Side-chain replacements in an antibody Fv designed against a restriction endonuclease

The target was a restriction endonuclease from Gammaproteobacteria, or possibly one domain of it.

Target sequence: MNELLINKTYSCPYCGERIDTFIDTSQGNHQTVEDCSVCCRPIELNIEIDISSQEVNLTAQTDSE

Starting Fv (heavy chain H: and light chain L:, each numbered sequentially): VH: EVQLVESGGGLVQPGGSLRLSCAASGFTVSNRDMTWVRQAPGKGLEWIGYIDSNDGYAYYASWAKSRSTISRDTSKNTVYLQMGSLRAEDMAVYYCARENLVLGAAMDAWGQGTTVTVSS VL: AIRMTQSPSSFSASTGDRVTITCQASESIGKLLSWYQQKPGKAPKLLIYYASNLQSGVPSRFSGSGSGTDFTLTISSLQPEDFATYYCAQSLLTVDTERVFGGGTKVEIK

Predicted starting complex, target first:
Amino acid sequence: MNELLINKTYSCPYCGERIDTFIDTSQGNHQTVEDCSVCCRPIELNIEIDISSQEVNLTAQTDSE
Amino acid sequence: EVQLVESGGGLVQPGGSLRLSCAASGFTVSNRDMTWVRQAPGKGLEWIGYIDSNDGYAYYASWAKSRSTISRDTSKNTVYLQMGSLRAEDMAVYYCARENLVLGAAMDAWGQGTTVTVSS
Amino acid sequence: AIRMTQSPSSFSASTGDRVTITCQASESIGKLLSWYQQKPGKAPKLLIYYASNLQSGVPSRFSGSGSGTDFTLTISSLQPEDFATYYCAQSLLTVDTERVFGGGTKVEIK
Repeated sequence: MNELLINKTYSCPYCGERIDTFIDTSQGNHQTVEDCSVCCRPIELNIEIDISSQEVNLTAQTDSE
Repeated sequence: EVQLVESGGGLVQPGGSLRLSCAASGFTVSNRDMTWVRQAPGKGLEWIGYIDSNDGYAYYASWAKSRSTISRDTSKNTVYLQMGSLRAEDMAVYYCARENLVLGAAMDAWGQGTTVTVSS
Repeated sequence: AIRMTQSPSSFSASTGDRVTITCQASESIGKLLSWYQQKPGKAPKLLIYYASNLQSGVPSRFSGSGSGTDFTLTISSLQPEDFATYYCAQSLLTVDTERVFGGGTKVEIK
């Protein structure tokens, strides 16, 4: 039985701090927004998931990009 | 077939440094988090650090942070460990391992290791 | 950092015995715990991920249970090839948490 959420980290594009996040694998490839837990600015996350190859790619951007 | 081959071990002097390589085949290192683990003779496994697949950011155990660098060369499909200021307690077999994020970052493939001996 | 306490550190058993190994985390790690088998002179091999899920190719006599801080690896009927050292490891990815192995449990032939 697989968990639907996986744990990942990334660098905040504003302040550079490492941020923890959880990715919902049931959504497949998707884009979401979360606030940085340190500087509170909105981060756009682009999530690419290939379940068959078991690969996950996460890209974090400022919302003006 | 997934394979990890460590190299660069051997005899080093105290205060010296090591530079180990982990050549991967059967998958691309830029698509998986990669981990270094060591094992001193007769002792347990000790995590050293890992390198993030997405942005190449490296994390380290607190004891390793000040003297270790984990890096990668994606064109050679290879991950590296550099460690300086070596001491007797650094004598160990050094393993690289591939993490599988979908399996909760379990280490689903391991190399056979490379041995580092620190002379007295 | 999270500490992983594994017990017992070693014990002797006979083929056919039911074997139980425990691992305790100093803080809750949910189900983000894996189990590894290591034979002398060999690299570790993944047995169990997410505390209870069997890795492909691992015999069904191996099972895992637990969540939070207390975890158990069970071998229902020990086989000759199961005499080895077993390690647990937490796999939680956070900026404040190191990955840590338990101290290992050596299963020896009686």

All structures and binding outcomes described here were computed, not measured.

Round 1. The first replacements were H:N31H + H:N54S + L:Q55L + L:V95P. H:Asn31 had hydrogen-bonded to target Glu55, and H:Asn54 to the target Leu58 backbone. L:Val95 had rested against target Arg18, while L:Gln55 had no lasting contact. The set was predicted to stabilize the complex and became the working design. H:His31 and H:Ser54 preserved those bonds, the serine added others to target Lys8 and Asn57, and L:Pro95 met target Asp20. The added bonds may have helped, although no replacement was tested alone.

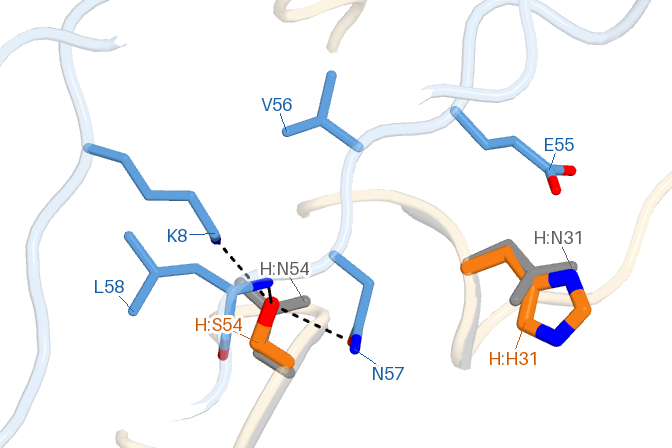
H:N54S and H:N31H near target Lys8, Glu55, Asn57 and Leu58, with old side chains gray, new ones orange and target residues blue. In every panel, a dashed line is a polar contact in that particular model; only those that persist from model to model count as bonds in the text.

Round 2. L:S91G removed a side chain that grazed target Asn7. The predicted effect was negative, so serine stayed. Glycine made no stable contact, and packing against target Thr9 passed from L:Leu93 to L:Pro95, perhaps reflecting a looser loop.

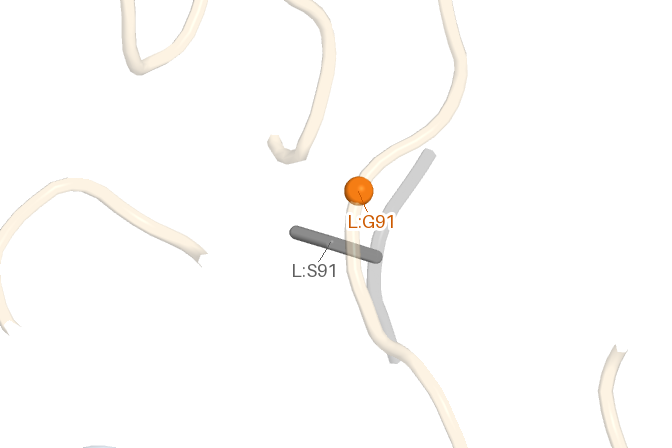
L:S91G, with no target residue near enough to draw.

Round 3. H:S54D + L:L32G + L:Y50W + L:L92R altered the hydrogen-bonding serine, both leucines bordering target Asn7, and a tyrosine touching target Glu3 and the Leu5 backbone. The combination was predicted to be strongly deleterious and was dropped. No reliable binding arrangement emerged, leaving the cause unresolved.

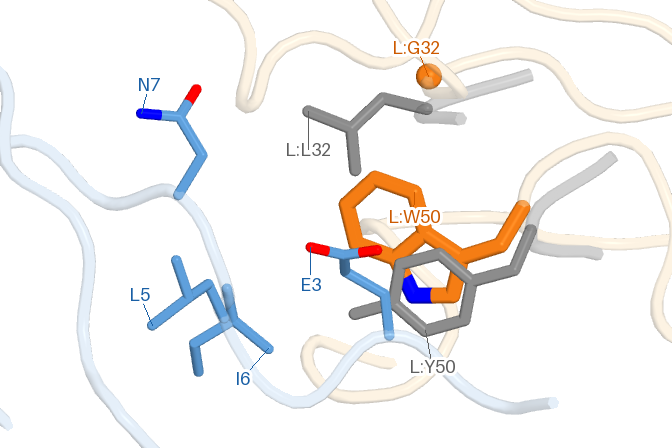
L:Y50W and L:L32G overlaid on the earlier pose, near target Glu3, Leu5 and Asn7.

Round 4. In L:N53K + L:L92I + L:L93I + L:R99V, only the leucines had contacted the target: L:Leu92 lightly at Asn7 and Phe22, and L:Leu93 at Asn7 and Thr9. The variant was inferior by the score and was discarded. L:Lys53 gained a salt bridge to target Glu3, but of the leucine contacts only the backbone bond to Asn7 survived. Isoleucine, branching nearer the backbone, may have fitted this loop poorly.

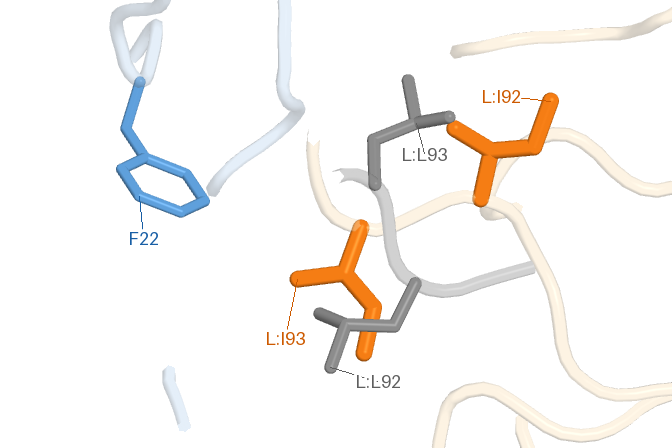
L:L93I and L:L92I near target Phe22, with the old binder overlaid on the new pose.

Round 5. H:V102Y enlarged a residue lying against target Gln54. It was predicted to destabilize the complex greatly, and valine was retained. The binder could not be placed confidently, plausibly because the site lacked room for an aromatic ring.

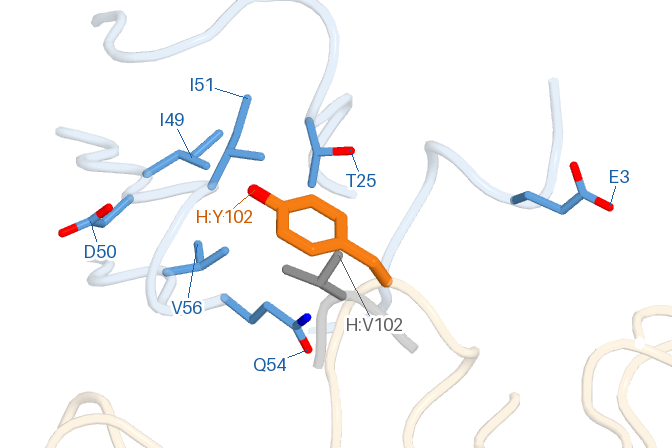
H:V102Y among target Ile49, Ile51, Gln54 and Val56.

Round 6. H:A58T + L:L32Y changed an alanine without stable contacts and a leucine that brushed target Asn7. The pair was predicted to be beneficial and was carried forward. L:Tyr32 packed against target Asn7 and Phe22 and hydrogen-bonded to the Leu5 backbone, although L:Leu93 lost target Thr9. Because H:Thr58 remained unengaged, the tyrosine's ring and hydroxyl offered the likelier, though unproven, explanation.

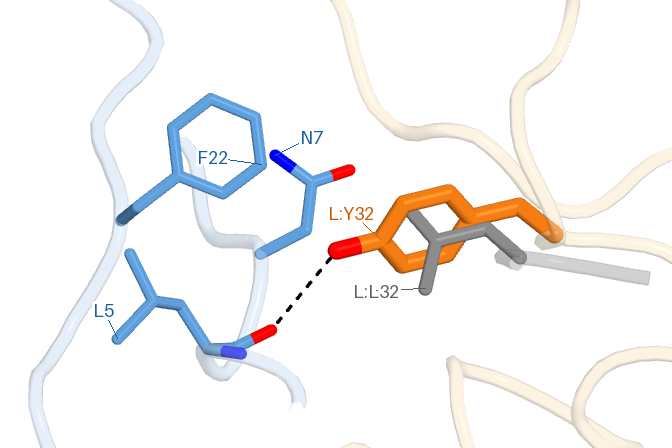
L:L32Y beside target Leu5, Asn7 and Phe22.

Round 7. H:V102I + H:A105G revisited the valine on target Gln54, along with an alanine lacking steady contacts. The pair was predicted to be neutral, and the working design stood. H:Ile102 additionally reached target Val56, suggesting that slightly more bulk could be accommodated.

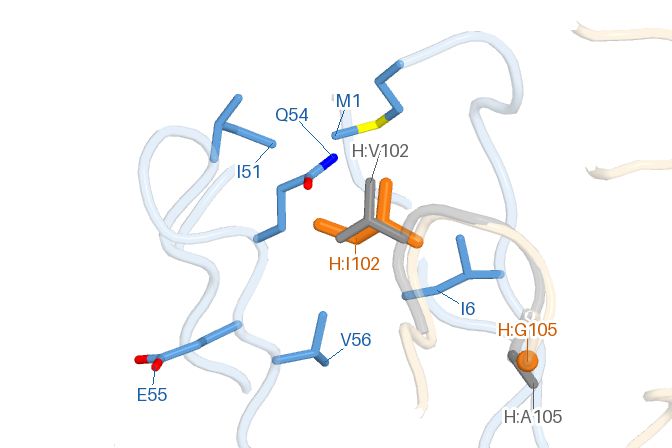
H:V102I and H:A105G near target Ile6, Gln54 and Val56.

Round 8. Next came H:S53G + H:D55M + H:Y57K + L:Y50W. H:Asp55 had formed a salt bridge with target Arg18, against which H:Tyr57 also lay. H:Ser53 had skimmed target Lys8 and Val56, and L:Tyr50 had touched target Leu4. The predicted effect was strongly negative, and the set was rejected. No dependable structure resulted, but removing an acid and adding a lysine beside Arg18 may have turned attraction into repulsion.

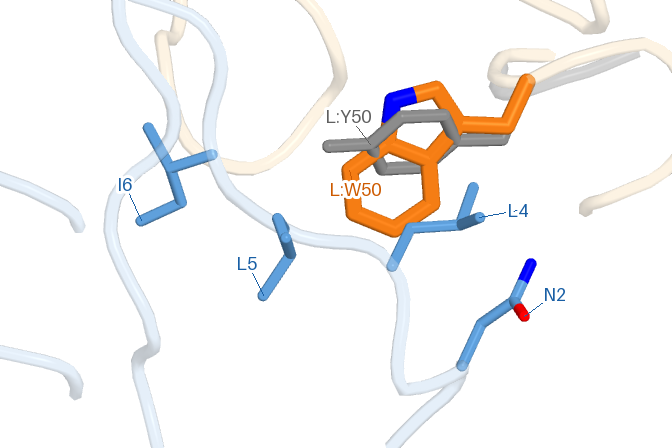
L:Y50W overlaid on the earlier pose, near target Leu4 and Leu5.

Round 9. H:D33H + H:D55P replaced one aspartate marginally touching target Lys8 and another paired with target Arg18. Far inferior by the score, the variant was set aside. Its placement was uncertain; lost negative charge or proline's constraint on the backbone could have been responsible.

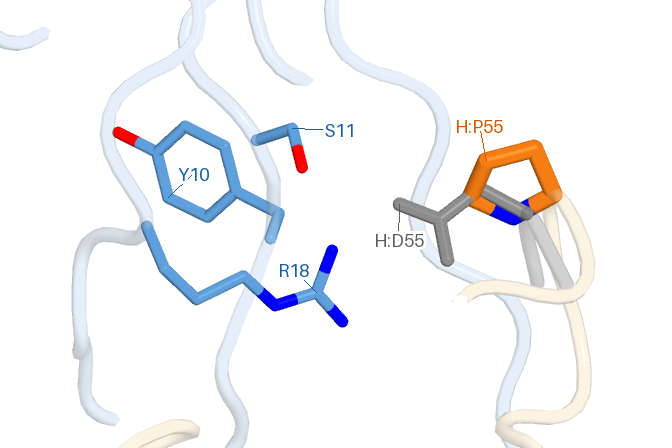
H:D55P overlaid on the earlier pose, near target Tyr10, Ser11 and Arg18.

Round 10. H:H31Y + H:Y50R + H:D55L + L:T94S changed the histidine bonded to target Glu55 and the aspartate bridging to target Arg18. H:Tyr50 had grazed target Thr9 and Arg18, and L:Thr94 target Thr9 and Asp20. The set was predicted to destabilize the complex severely and was not kept. The model settled on no clear arrangement, possibly because the surface facing Arg18 had become more positive.

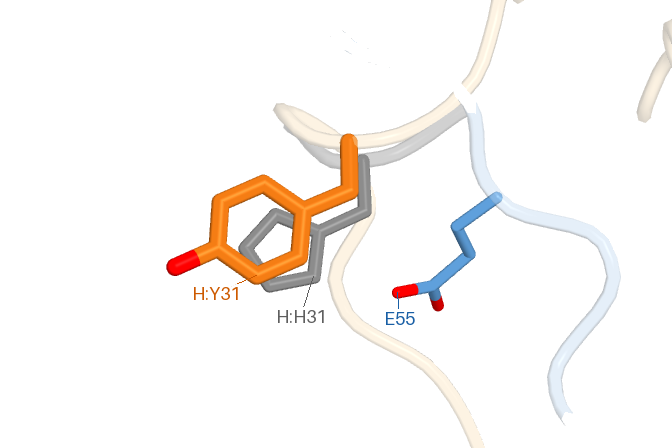
H:H31Y overlaid on the earlier pose, beside target Glu55.

Round 11. H:L101S + H:L103N + L:Y32T + L:T94Y replaced the leucine lying against target Lys8 and Val56, the tyrosine from round 6, and the peripheral H:Leu103 and L:Thr94. It was predicted to be highly deleterious and was abandoned. There was no trustworthy pose to inspect, but shrinking H:Leu101 and L:Tyr32 probably sacrificed useful packing.

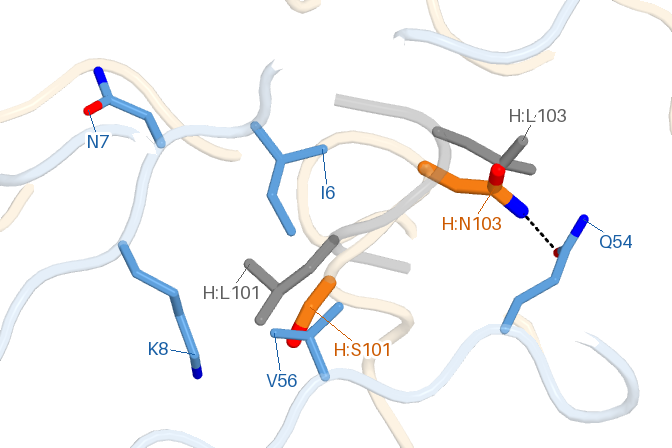
H:L101S and H:L103N near target Lys8, Gln54 and Val56.

Round 12. H:Y50E put an acid in place of the ring that lightly touched target Thr9 and Arg18. The variant was superior by the score and became the working design. Glutamate made no persistent contact itself, but H:Tyr59 gained hydrogen bonds to Thr9 and Arg18. The benefit was probably indirect, arising from more room for H:Tyr59 or a more favorable charge near the arginine.

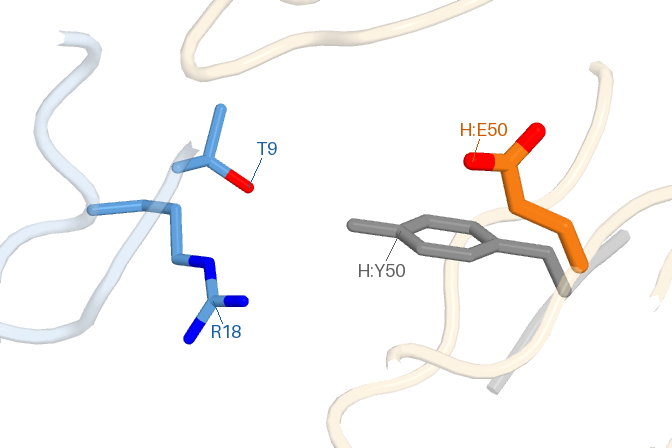
H:Y50E near target Thr9 and Arg18.

Round 13. L:L93Q exchanged a leucine that held target Asn7 through both packing and a backbone hydrogen bond. The predicted effect was negative, and leucine remained. Glutamine kept the backbone bond but not the packing, and H:Ser54 lost its bond to target Asn57. Together with round 4, this suggested that leucine's particular shape mattered.

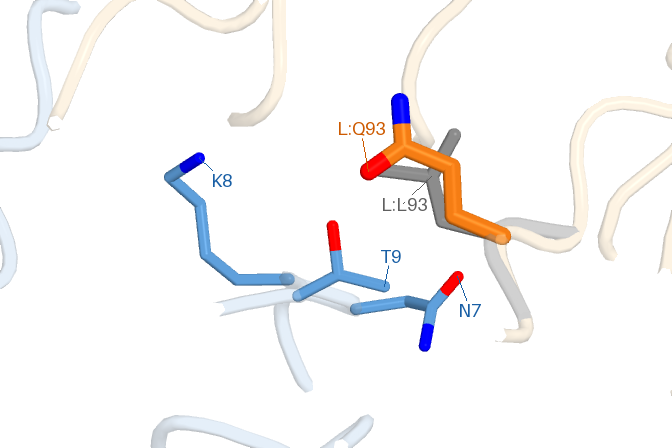
L:L93Q beside target Asn7, Lys8 and Thr9.

Round 14. H:Y59F + H:L101D + L:K31L + L:L92Y altered the tyrosine bonded to target Thr9 and Arg18, the leucine on target Lys8 and Val56, an unengaged lysine, and the leucine on target Phe22. The set was predicted to be deleterious and was dropped. H:Asp101 and H:Asp33 formed salt bridges to Lys8, but H:Asp52 lost its own. L:Tyr92 lay against target Asn7 and Phe22, while H:Phe59, lacking a hydroxyl, merely leaned on Thr9. The new interactions apparently did not repay those lost.

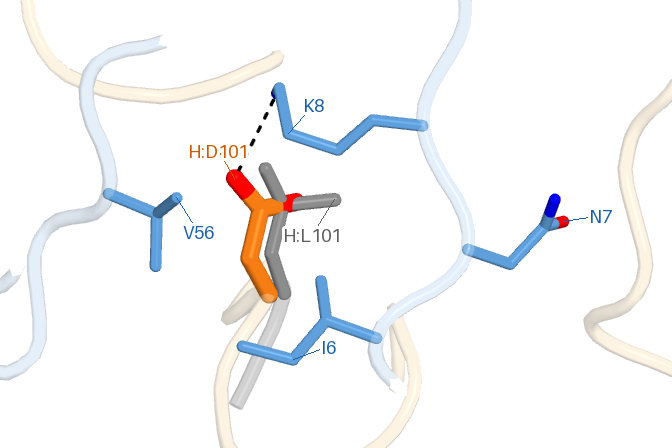
H:L101D near target Lys8 and Val56.

Round 15. H:Y59I changed only the tyrosine that bonded to target Thr9 and Arg18 and packed along the arginine. It was predicted to destabilize the complex, so tyrosine stayed. Isoleucine maintained no contact, presumably because it had neither the reach nor the hydroxyl.

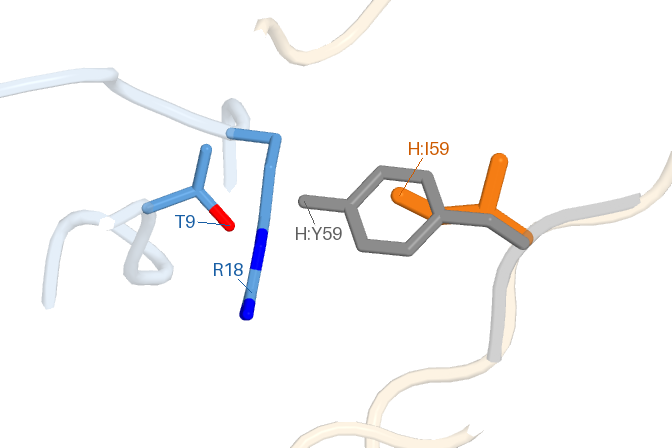
H:Y59I near target Thr9 and Arg18.

Round 16. H:R32L + H:S54I replaced an arginine bonded to the target Ser53 backbone and a serine bonded to target Asn57 and the Leu58 backbone. The pair was far inferior by the score and was discarded. No convincing pose was found, perhaps because hydrocarbon side chains could not satisfy these polar groups.

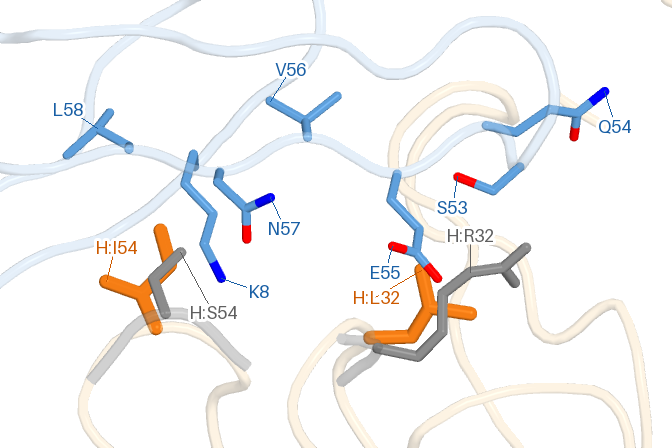
H:S54I and H:R32L along target Ser53 to Leu58.

Round 17. H:S54N + H:D55N changed that same serine and the aspartate paired with target Arg18. The predicted effect was sharply negative, and neither was adopted. The binding geometry was unresolved. Since the starting design had accommodated H:Asn54, suspicion fell on the lost charge of H:Asp55.

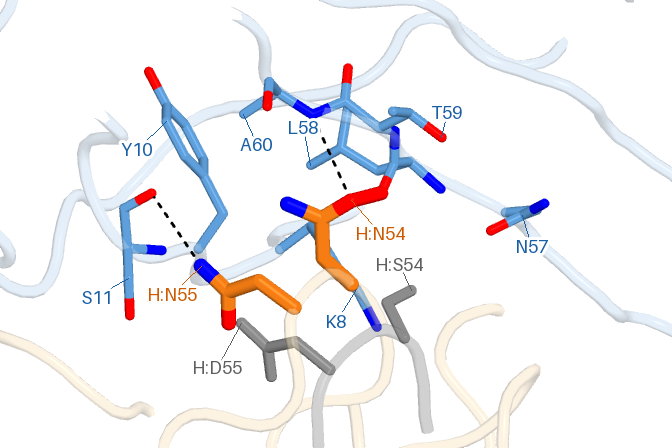
H:S54N and H:D55N near target Lys8, Tyr10, Asn57 and Leu58.

Round 18. L:L92I swapped the leucine against target Phe22 for its isomer. It was predicted to be deleterious, and leucine was kept. Isoleucine lost Phe22 and only grazed target Asn7, against which L:Tyr32 and L:Leu93 no longer packed. The shifted branch seemingly disturbed this cluster enough to outweigh new heavy-chain contacts.

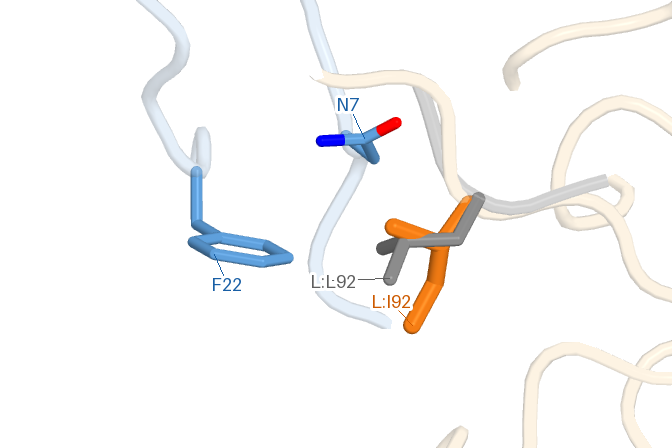
L:L92I near target Asn7 and Phe22.

The best design was that of round 12, carrying H:N31H + H:Y50E + H:N54S + H:A58T + L:L32Y + L:Q55L + L:V95P. It was far superior to the start by the score, and its interface was predicted with confidence.

Final sequence: VH: EVQLVESGGGLVQPGGSLRLSCAASGFTVSHRDMTWVRQAPGKGLEWIGEIDSSDGYTYYASWAKSRSTISRDTSKNTVYLQMGSLRAEDMAVYYCARENLVLGAAMDAWGQGTTVTVSS VL: AIRMTQSPSSFSASTGDRVTITCQASESIGKYLSWYQQKPGKAPKLLIYYASNLLSGVPSRFSGSGSGTDFTLTISSLQPEDFATYYCAQSLLTPDTERVFGGGTKVEIK

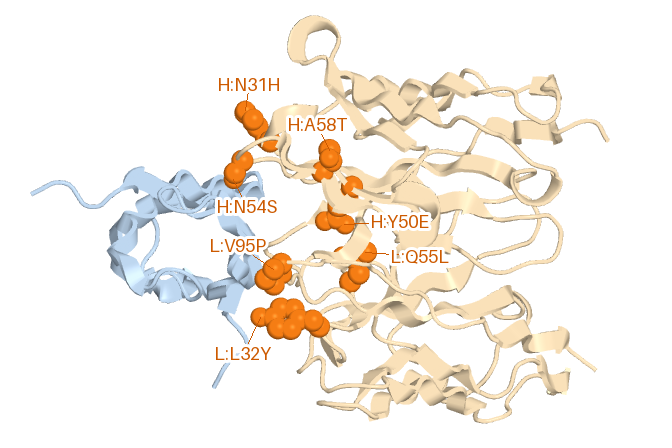
The final complex, with the target pale blue, the binder pale orange and side chains differing from the start as orange spheres.

Overall, the predictions favored acids at H:52 and H:55 facing the target's basic Lys8 and Arg18, supported by H:Tyr57, H:Tyr59 and, indirectly, H:Glu50. Along target Ser53 to Leu58, they favored hydrogen-bonding side chains (H:His31, H:Arg32, H:Ser54 and H:Asn100) beside aliphatic ones at H:101 and H:102. Around target Asn7 and Phe22, they preferred tyrosine at L:32 and leucines at L:92 and L:93.

Single replacements argued against tyrosine at H:102, glycine at L:91, glutamine at L:93 and isoleucine at H:59 or L:92. Loss of H:Asp55 was never tested alone, but it accompanied a large predicted penalty every time.